Designing a minibinder against a Listeria Imm8 protein

The target is an Imm8 family immunity protein from Listeria seeligeri.

Target sequence: MNNFYFHLEFNINEVSDERSSIFSVVVATPYSLNQRKINVKTSKTKFLVVNQFDWNEIKNKIERITEDCQCDYSNIEVLLDYFNWEYE

Starting minibinder sequence: MRLRVEFFSRESERRFRIPEEELEALRGEAGPAVVRAERPDGESEWVLVAYEYDENGKPQVVFAEPV

This is the structural model for those sequences.
């Protein structure tokens, strides 16, 4: 059983404007959350739940979430449903 | 696309030093690897690393955790 729990940080920036902020998410397996007795629904921490460590899958999920929000940097706070933001 | 995600390994750079020869041995590999890394106190330990290639093809560590 894969026991993976990692705090991942990343910049989200606007390509043409060089504005950026640091966001984060905890990448975790269901097993690790159960061992830590974490209830994802009541936690202030945002989680990306995975069944095993697969960096390309993790990277692609985060990039797709960002791409699918259809926001630009002026309303980037809509990503707070998915990620923790350094200024909150 | 107007927004771009850039990953970095701020925590792992602070906690571990991965020898360049270990990183170079990863060239051409897919997926994460277990490598020998050095802590700031000089002790070695085994870490699971994820990496991406920079514009020169050199591996850059994105994630590292002890096994």
């Amino acid at each position: 059983m894969n026991n993976f729990y990692f705090h991942l940080e990343f910049n989200i920036n606007e390509v043409s404007d060089e504005r950026s902020s640091i966001f984060s998410v905890v990448v975790a397996t269901p097993y690790s959350l159960n061992q830590r007795k974490i209830n994802v629904k009541t936690s202030k921490t945002k989680f990306l739940v995975v069944n095993q460590f697969d960096w390309n899958e993790i990277k692609n999920k985060i990039e797709r979430i960002t791409e699918d929000c259809q926001c630009d940097y002026s309303n980037i706070e809509v990503l707070l449903d998915y990620f923790n933001w350094e200024y909150e | 696309m107007r927004l771009r995600v850039e990953f970095f390994s701020r925590e792992s750079e602070r906690r571990f030093r991965i020898p360049e020869e270990e990183l170079e041995a990863l060239r051409g590999e897919a997926g994460p690897a277990v490598v020998r890394a050095e802590r700031p106190d000089g002790e070695s330990e085994w870490v699971l690393v994820a990496y991406e290639y920079d514009e020169n093809g050199k591996p850059q560590v994105v994630f590292a955790e002890p096994v």

Every structure here is predicted, and every judgment about binding is computed from those structures rather than measured.

The first candidate carries F63A, which removes an aromatic ring from the binder's fourth strand. The starting design has no reliable placement on the target, so none of its residues has assignable contacts. The ranking is essentially unchanged, the placement stays uncertain, and the start remains the running best.

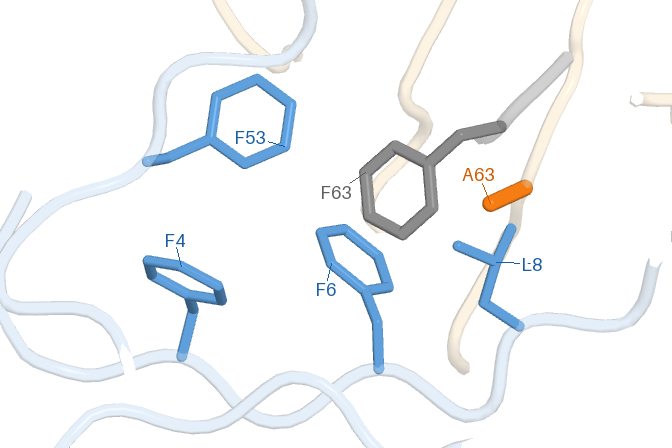
F63A with target Phe4, Phe6, Leu8 and Phe53; close-ups show the old side chain in gray, the new one in orange and target residues in blue. Here and below, any dashes link polar atoms that lie close in one sampled model; the text follows the consensus of the predictions, so the two can differ.

R4N exchanges a long, positive side chain in the binder's first strand for a short, neutral amide. It ranks worse, and without a dependable pose, contacts cannot explain why.

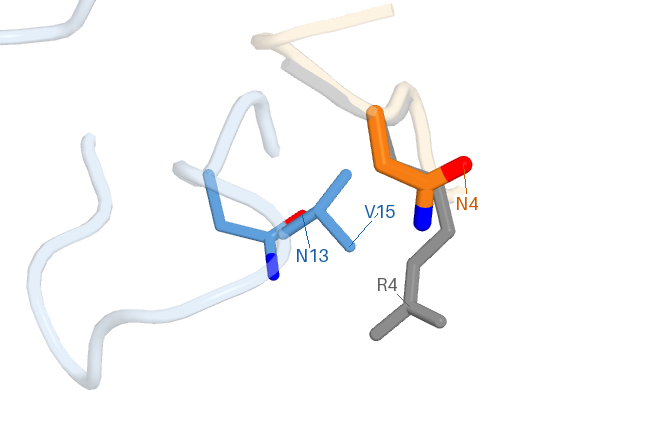
R4N with target Asn13 and Val15.

M1R+V5K+E6Q+F7H alters the binder's first residue and three positions in its first strand. The combination is computed to be unfavorable, and the pose remains unsettled. Giving up three hydrophobic side chains may matter, but no replacement can be singled out.

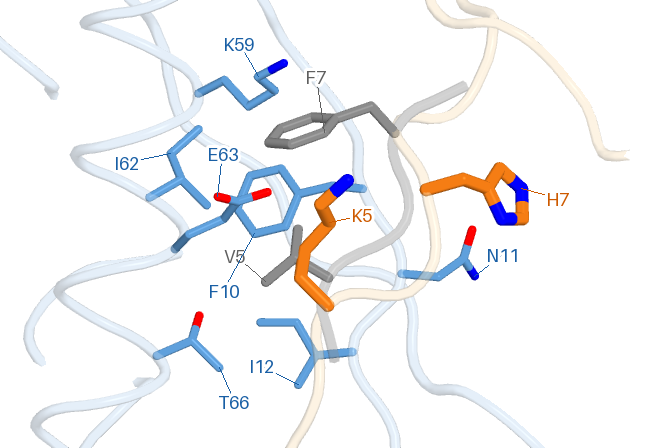
F7H and V5K with target residues including Phe10, Ile12, Ile62 and Thr66.

R4K+Y51F+E52Q makes conservative changes in the binder's first and third strands, keeping a positive charge while removing a hydroxyl and a negative charge. The set is predicted to be harmless, but yields no clear binding mode and is not kept.

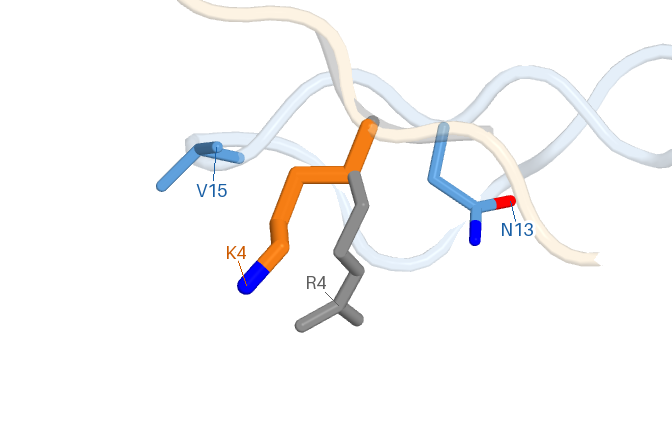
R4K with target Asn13 and Val15.

R4T gives the binder's first strand a threonine, whose branched side chain generally suits strands. This candidate ranks about level with the start, still lacks a trustworthy pose, and is set aside.

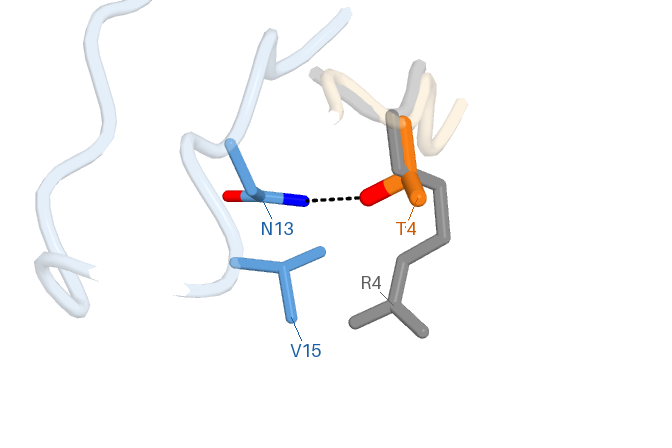
R4T with target Asn13 and Val15.

F63S puts a small polar residue in place of the binder's fourth-strand Phe63. The result is a predicted loss. Alanine was tolerated here, so serine's polarity may be the problem, though there is no settled interface to check this against.

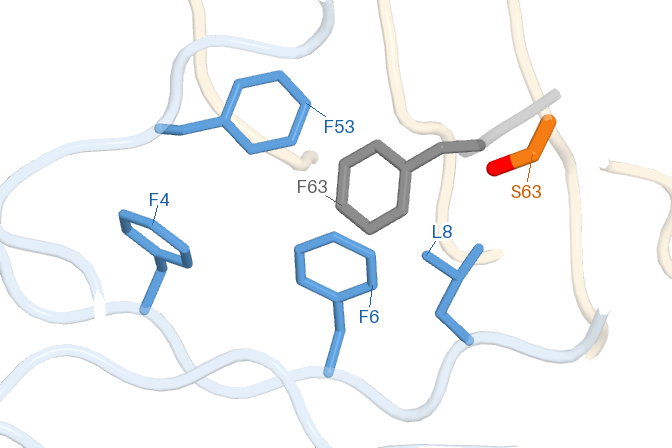
F63S with target Phe4, Phe6, Leu8 and Phe53.

R2M+V5K+F7N+E65F makes two of the binder's first-strand positions polar, while swapping charges for hydrophobic groups in its opening loop and fourth strand. Together they are predicted to be harmful. Docking is still ambiguous, and their effects cannot be separated.

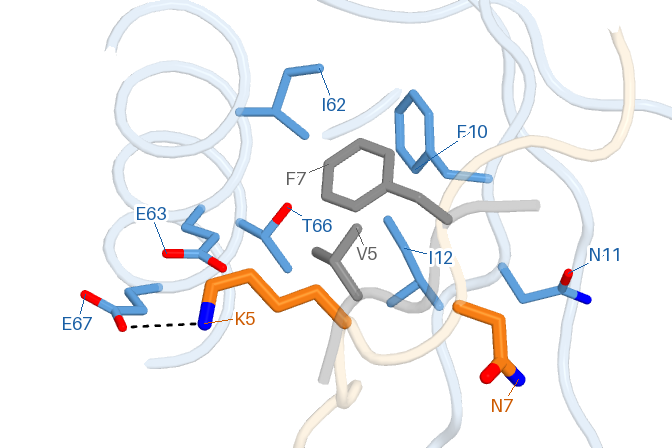
V5K and F7N with target residues including Phe10, Ile12, Glu63 and Thr66.

V62A trims a valine in the binder's fourth strand. It ranks worse, again without a reliable pose. Alanine's weaker preference for strands is one possible cause.

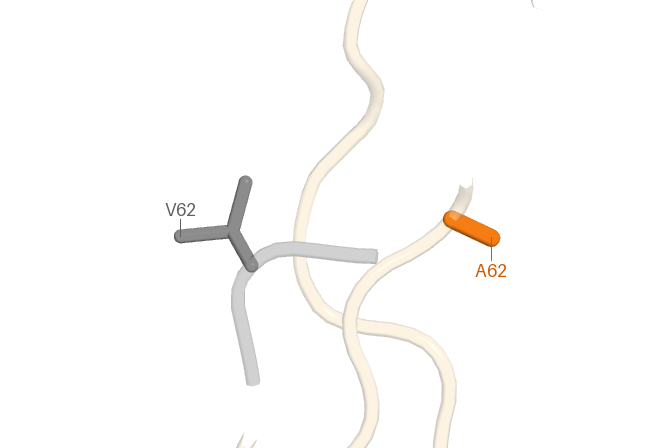
V62A, with the old binder laid onto the new pose and no target residue near enough to draw.

F7K replaces an aromatic ring in the binder's first strand with a flexible, charged chain. This is computed to be unfavorable, and placement stays unresolved. All three candidates that removed binder Phe7 have ranked worse, suggesting that the ring helps the fold or the interface.

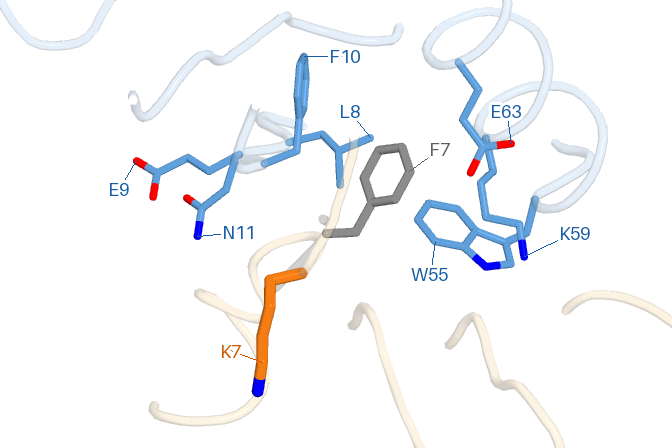
F7K with target residues including Leu8, Phe10, Trp55 and Lys59.

E65V exchanges the binder's fourth-strand glutamate, which has no assignable contacts, for a compact hydrophobic residue. The predicted gain is large, and this becomes the running best. The binder now adopts a defined pose, with its Val65 against target Phe4 and Phe6. Valine probably suits these rings because it covers nonpolar surface without the cost of stripping water from a carboxylate.

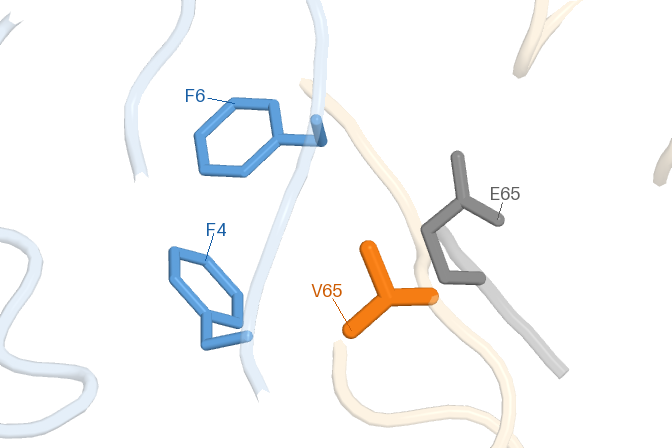
E65V with target Phe4 and Phe6.

On that background comes L3F+V5I+F63A. In the binder's first strand, Leu3 touches target Ile12, Glu14, Thr66 and Gln70, while Val5 touches target Phe10, Glu63 and Thr66. Binder Phe63 lies against target Phe4, Phe6, Leu8, Phe53 and Trp55. The modelled interface improves, and all three replacements are carried forward.

Binder Phe3 trades target Gln70 for Cys71 and Ile76, binder Ile5 adds target Ile12, and binder Ala63 retains only target Phe6. Elsewhere, binder Ser9 and Glu11 gain hydrogen bonds to the backbone of target His7, and binder Leu48 reaches target Met1. Binder Met1 and Phe7 lose touch with target Glu14 and Glu63, respectively. Fuller packing along the first strand and less bulk on the fourth may let the binder settle better, but the credit belongs to the group.

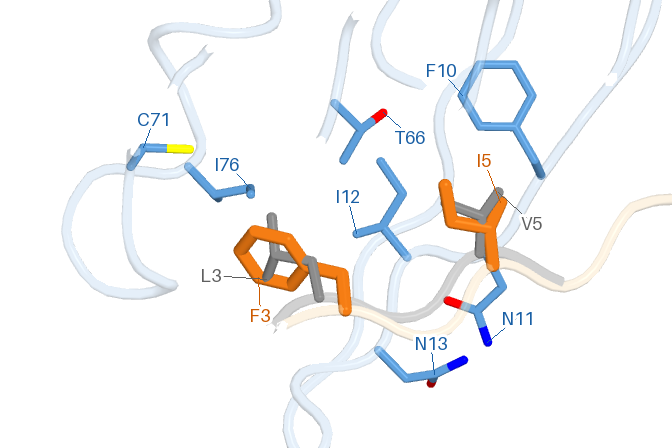
L3F and V5I with target residues including Phe10, Ile12, Thr66, Cys71 and Ile76.

A50G removes a methyl group in the binder's third strand that rests against target Phe53 and Trp55. The ranking hardly moves, so the running best stands. Gly50 only grazes those rings, and among several small shifts, binder Ala63 gains target Trp55 while binder Pro32 loses target Phe53. The methyl appears dispensable.

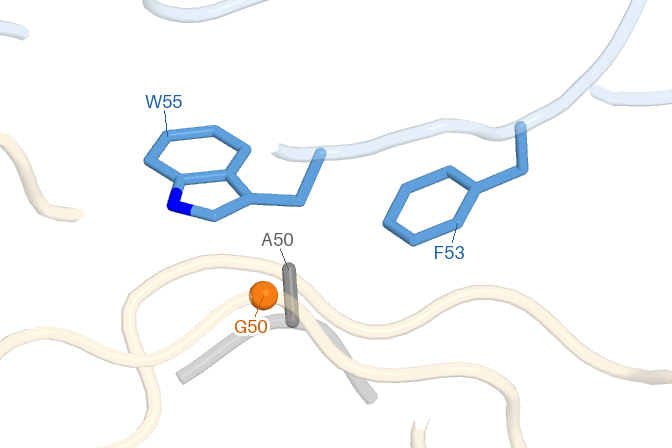
A50G with target Phe53 and Trp55.

A50Y instead gives that alanine's place beside target Phe53 and Trp55 to a large ring. The modelled interface deteriorates. Tyr50 touches both residues and binder Ala63 gains target Phe53, but binder Pro32 and Leu48 lose it, and Leu48 also loses target Met1. Since alanine and glycine both fit, tyrosine probably crowds its neighbors off the patch.

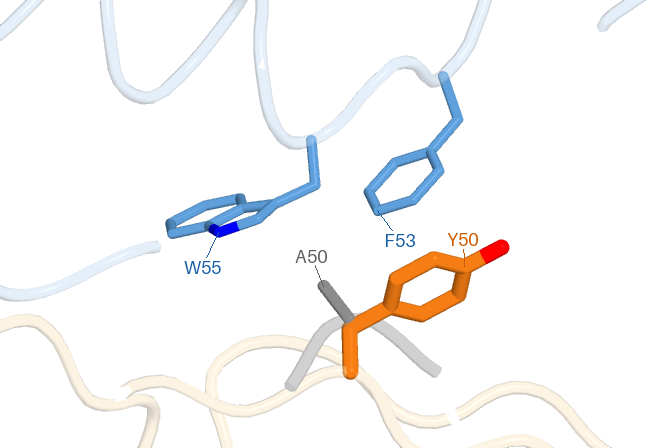
A50Y with target Phe53 and Trp55.

P32Q replaces a proline in the binder's second strand that contacts target Phe53. It is predicted to be helpful and joins the running best. Gln32 keeps that contact and hydrogen-bonds to the backbone of target Phe53 and Trp55, although binder Leu48 and Val65 lose target Met1. The likely advantage is that an amide can pair with backbone groups beside the aromatic patch, which proline's ring cannot do.

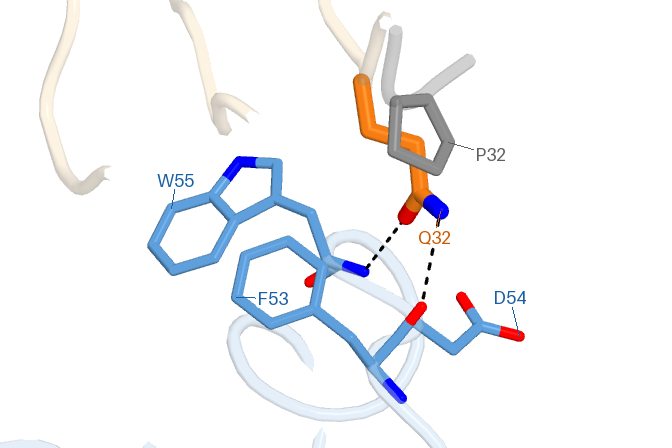
P32Q with target Phe53, Asp54 and Trp55.

E6T+F8L+E24A+A50G changes four parts of the binder. Its first-strand Glu6 pairs backbone to backbone with target Asn11. Its loop residue Phe8 pairs likewise with target Glu9 and contacts target Glu9, Phe10 and Ile22. Its second-helix Glu24 has no consistent partner, and its Ala50 meets target Phe53 and Trp55. The combination is computed to be favorable and becomes the running best.

Thr6 and Leu8 preserve their predecessors' contacts, Ala24 stays unengaged, and Gly50 just brushes the two rings. Binder Ile5, Glu11 and Leu48 gain target Ile62, Glu9 and Met1, respectively, while binder Phe3 loses target Asp72 and binder Ser9 and Arg10 each lose a hydrogen bond. Threonine might steady the paired strand, and shedding two negative charges might suit this acidic target, but the contacts identify no clear cause. A50G alone made little difference earlier.

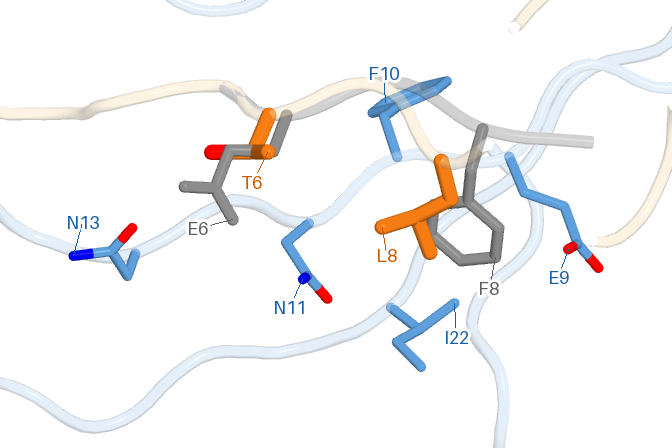
F8L and E6T with target Glu9, Phe10, Asn11, Asn13 and Ile22.

L8K puts a positive charge where the binder's leucine lies against target Glu9, Phe10 and Ile22. It ranks far worse and is dropped. Lys8 keeps the backbone bond and packing with target Glu9 but loses Phe10 and Ile22. Binder Glu11 also loses target Glu9, and binder Leu48 and Val65 lose target Met1. Phenylalanine and leucine both cover the hydrophobic pair, so that coverage probably matters more than offering a charge to the nearby glutamate.

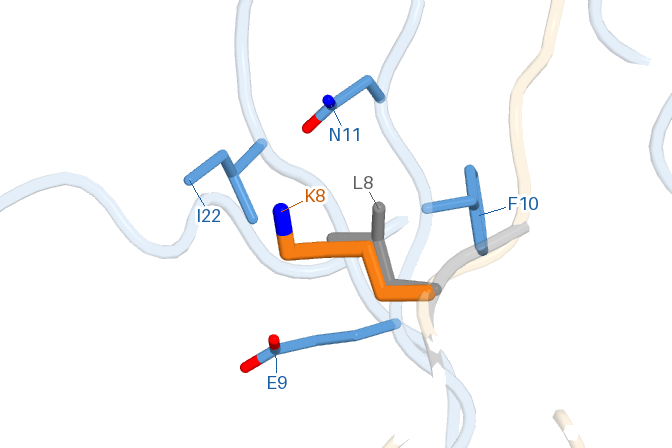
L8K with target Glu9, Phe10, Asn11 and Ile22.

K58R swaps one positive residue for another at a binder fourth-strand position with no lasting target contact. The change is computed to be neutral and is not kept. Arginine finds no regular partner either, which probably explains the indifference.

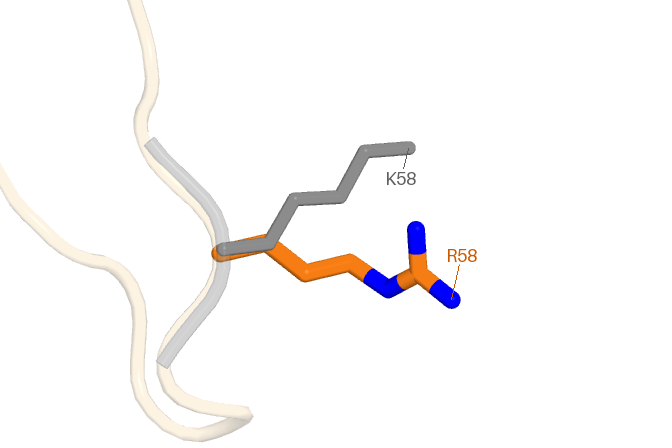
K58R, with no target residue near enough to draw.

The best design overall carries L3F+V5I+E6T+F8L+E24A+P32Q+A50G+F63A+E65V. It ranks far better than the start and has a confidently predicted interface.

Final sequence: MRFRITFLSRESERRFRIPEEELAALRGEAGQAVVRAERPDGESEWVLVGYEYDENGKPQVVAAVPV

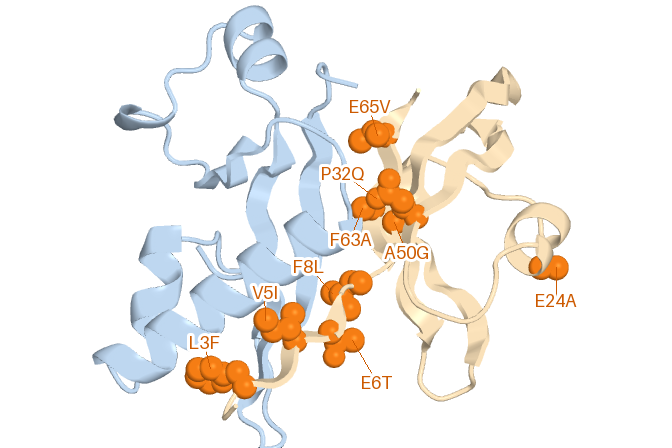
The final complex, with the target in pale blue, the binder in pale orange and side chains that differ from the start as orange spheres.

The predictions favor a binder that pairs with the target's strand, using the backbone of binder positions 2, 4, 6 and 8 to hydrogen-bond with target Val15, Asn13, Asn11 and Glu9. Between them, hydrophobic binder Phe3, Ile5 and Phe7 pack against that strand and the target helix running from Trp55 to Gln70. Binder position 8 is best kept hydrophobic, as with leucine, to cover target Phe10 and Ile22.

At the target's aromatic patch of Phe4, Phe6, Phe53 and Trp55, the models favor modest nonpolar side chains: binder Leu48, Val62, Ala63 and especially Val65, the single replacement with the largest predicted gain. They also favor alanine or glycine at binder position 50 and a glutamine at 32 to reach the target backbone. Salt bridges from binder Arg10 to target Glu9 and binder Glu52 to target Lys59 complete the modelled interface, though neither is tested alone. On the binder, the predictions argue against glutamate at 65, lysine at 8, a bulky ring at 50 and polar substitutes for Phe7.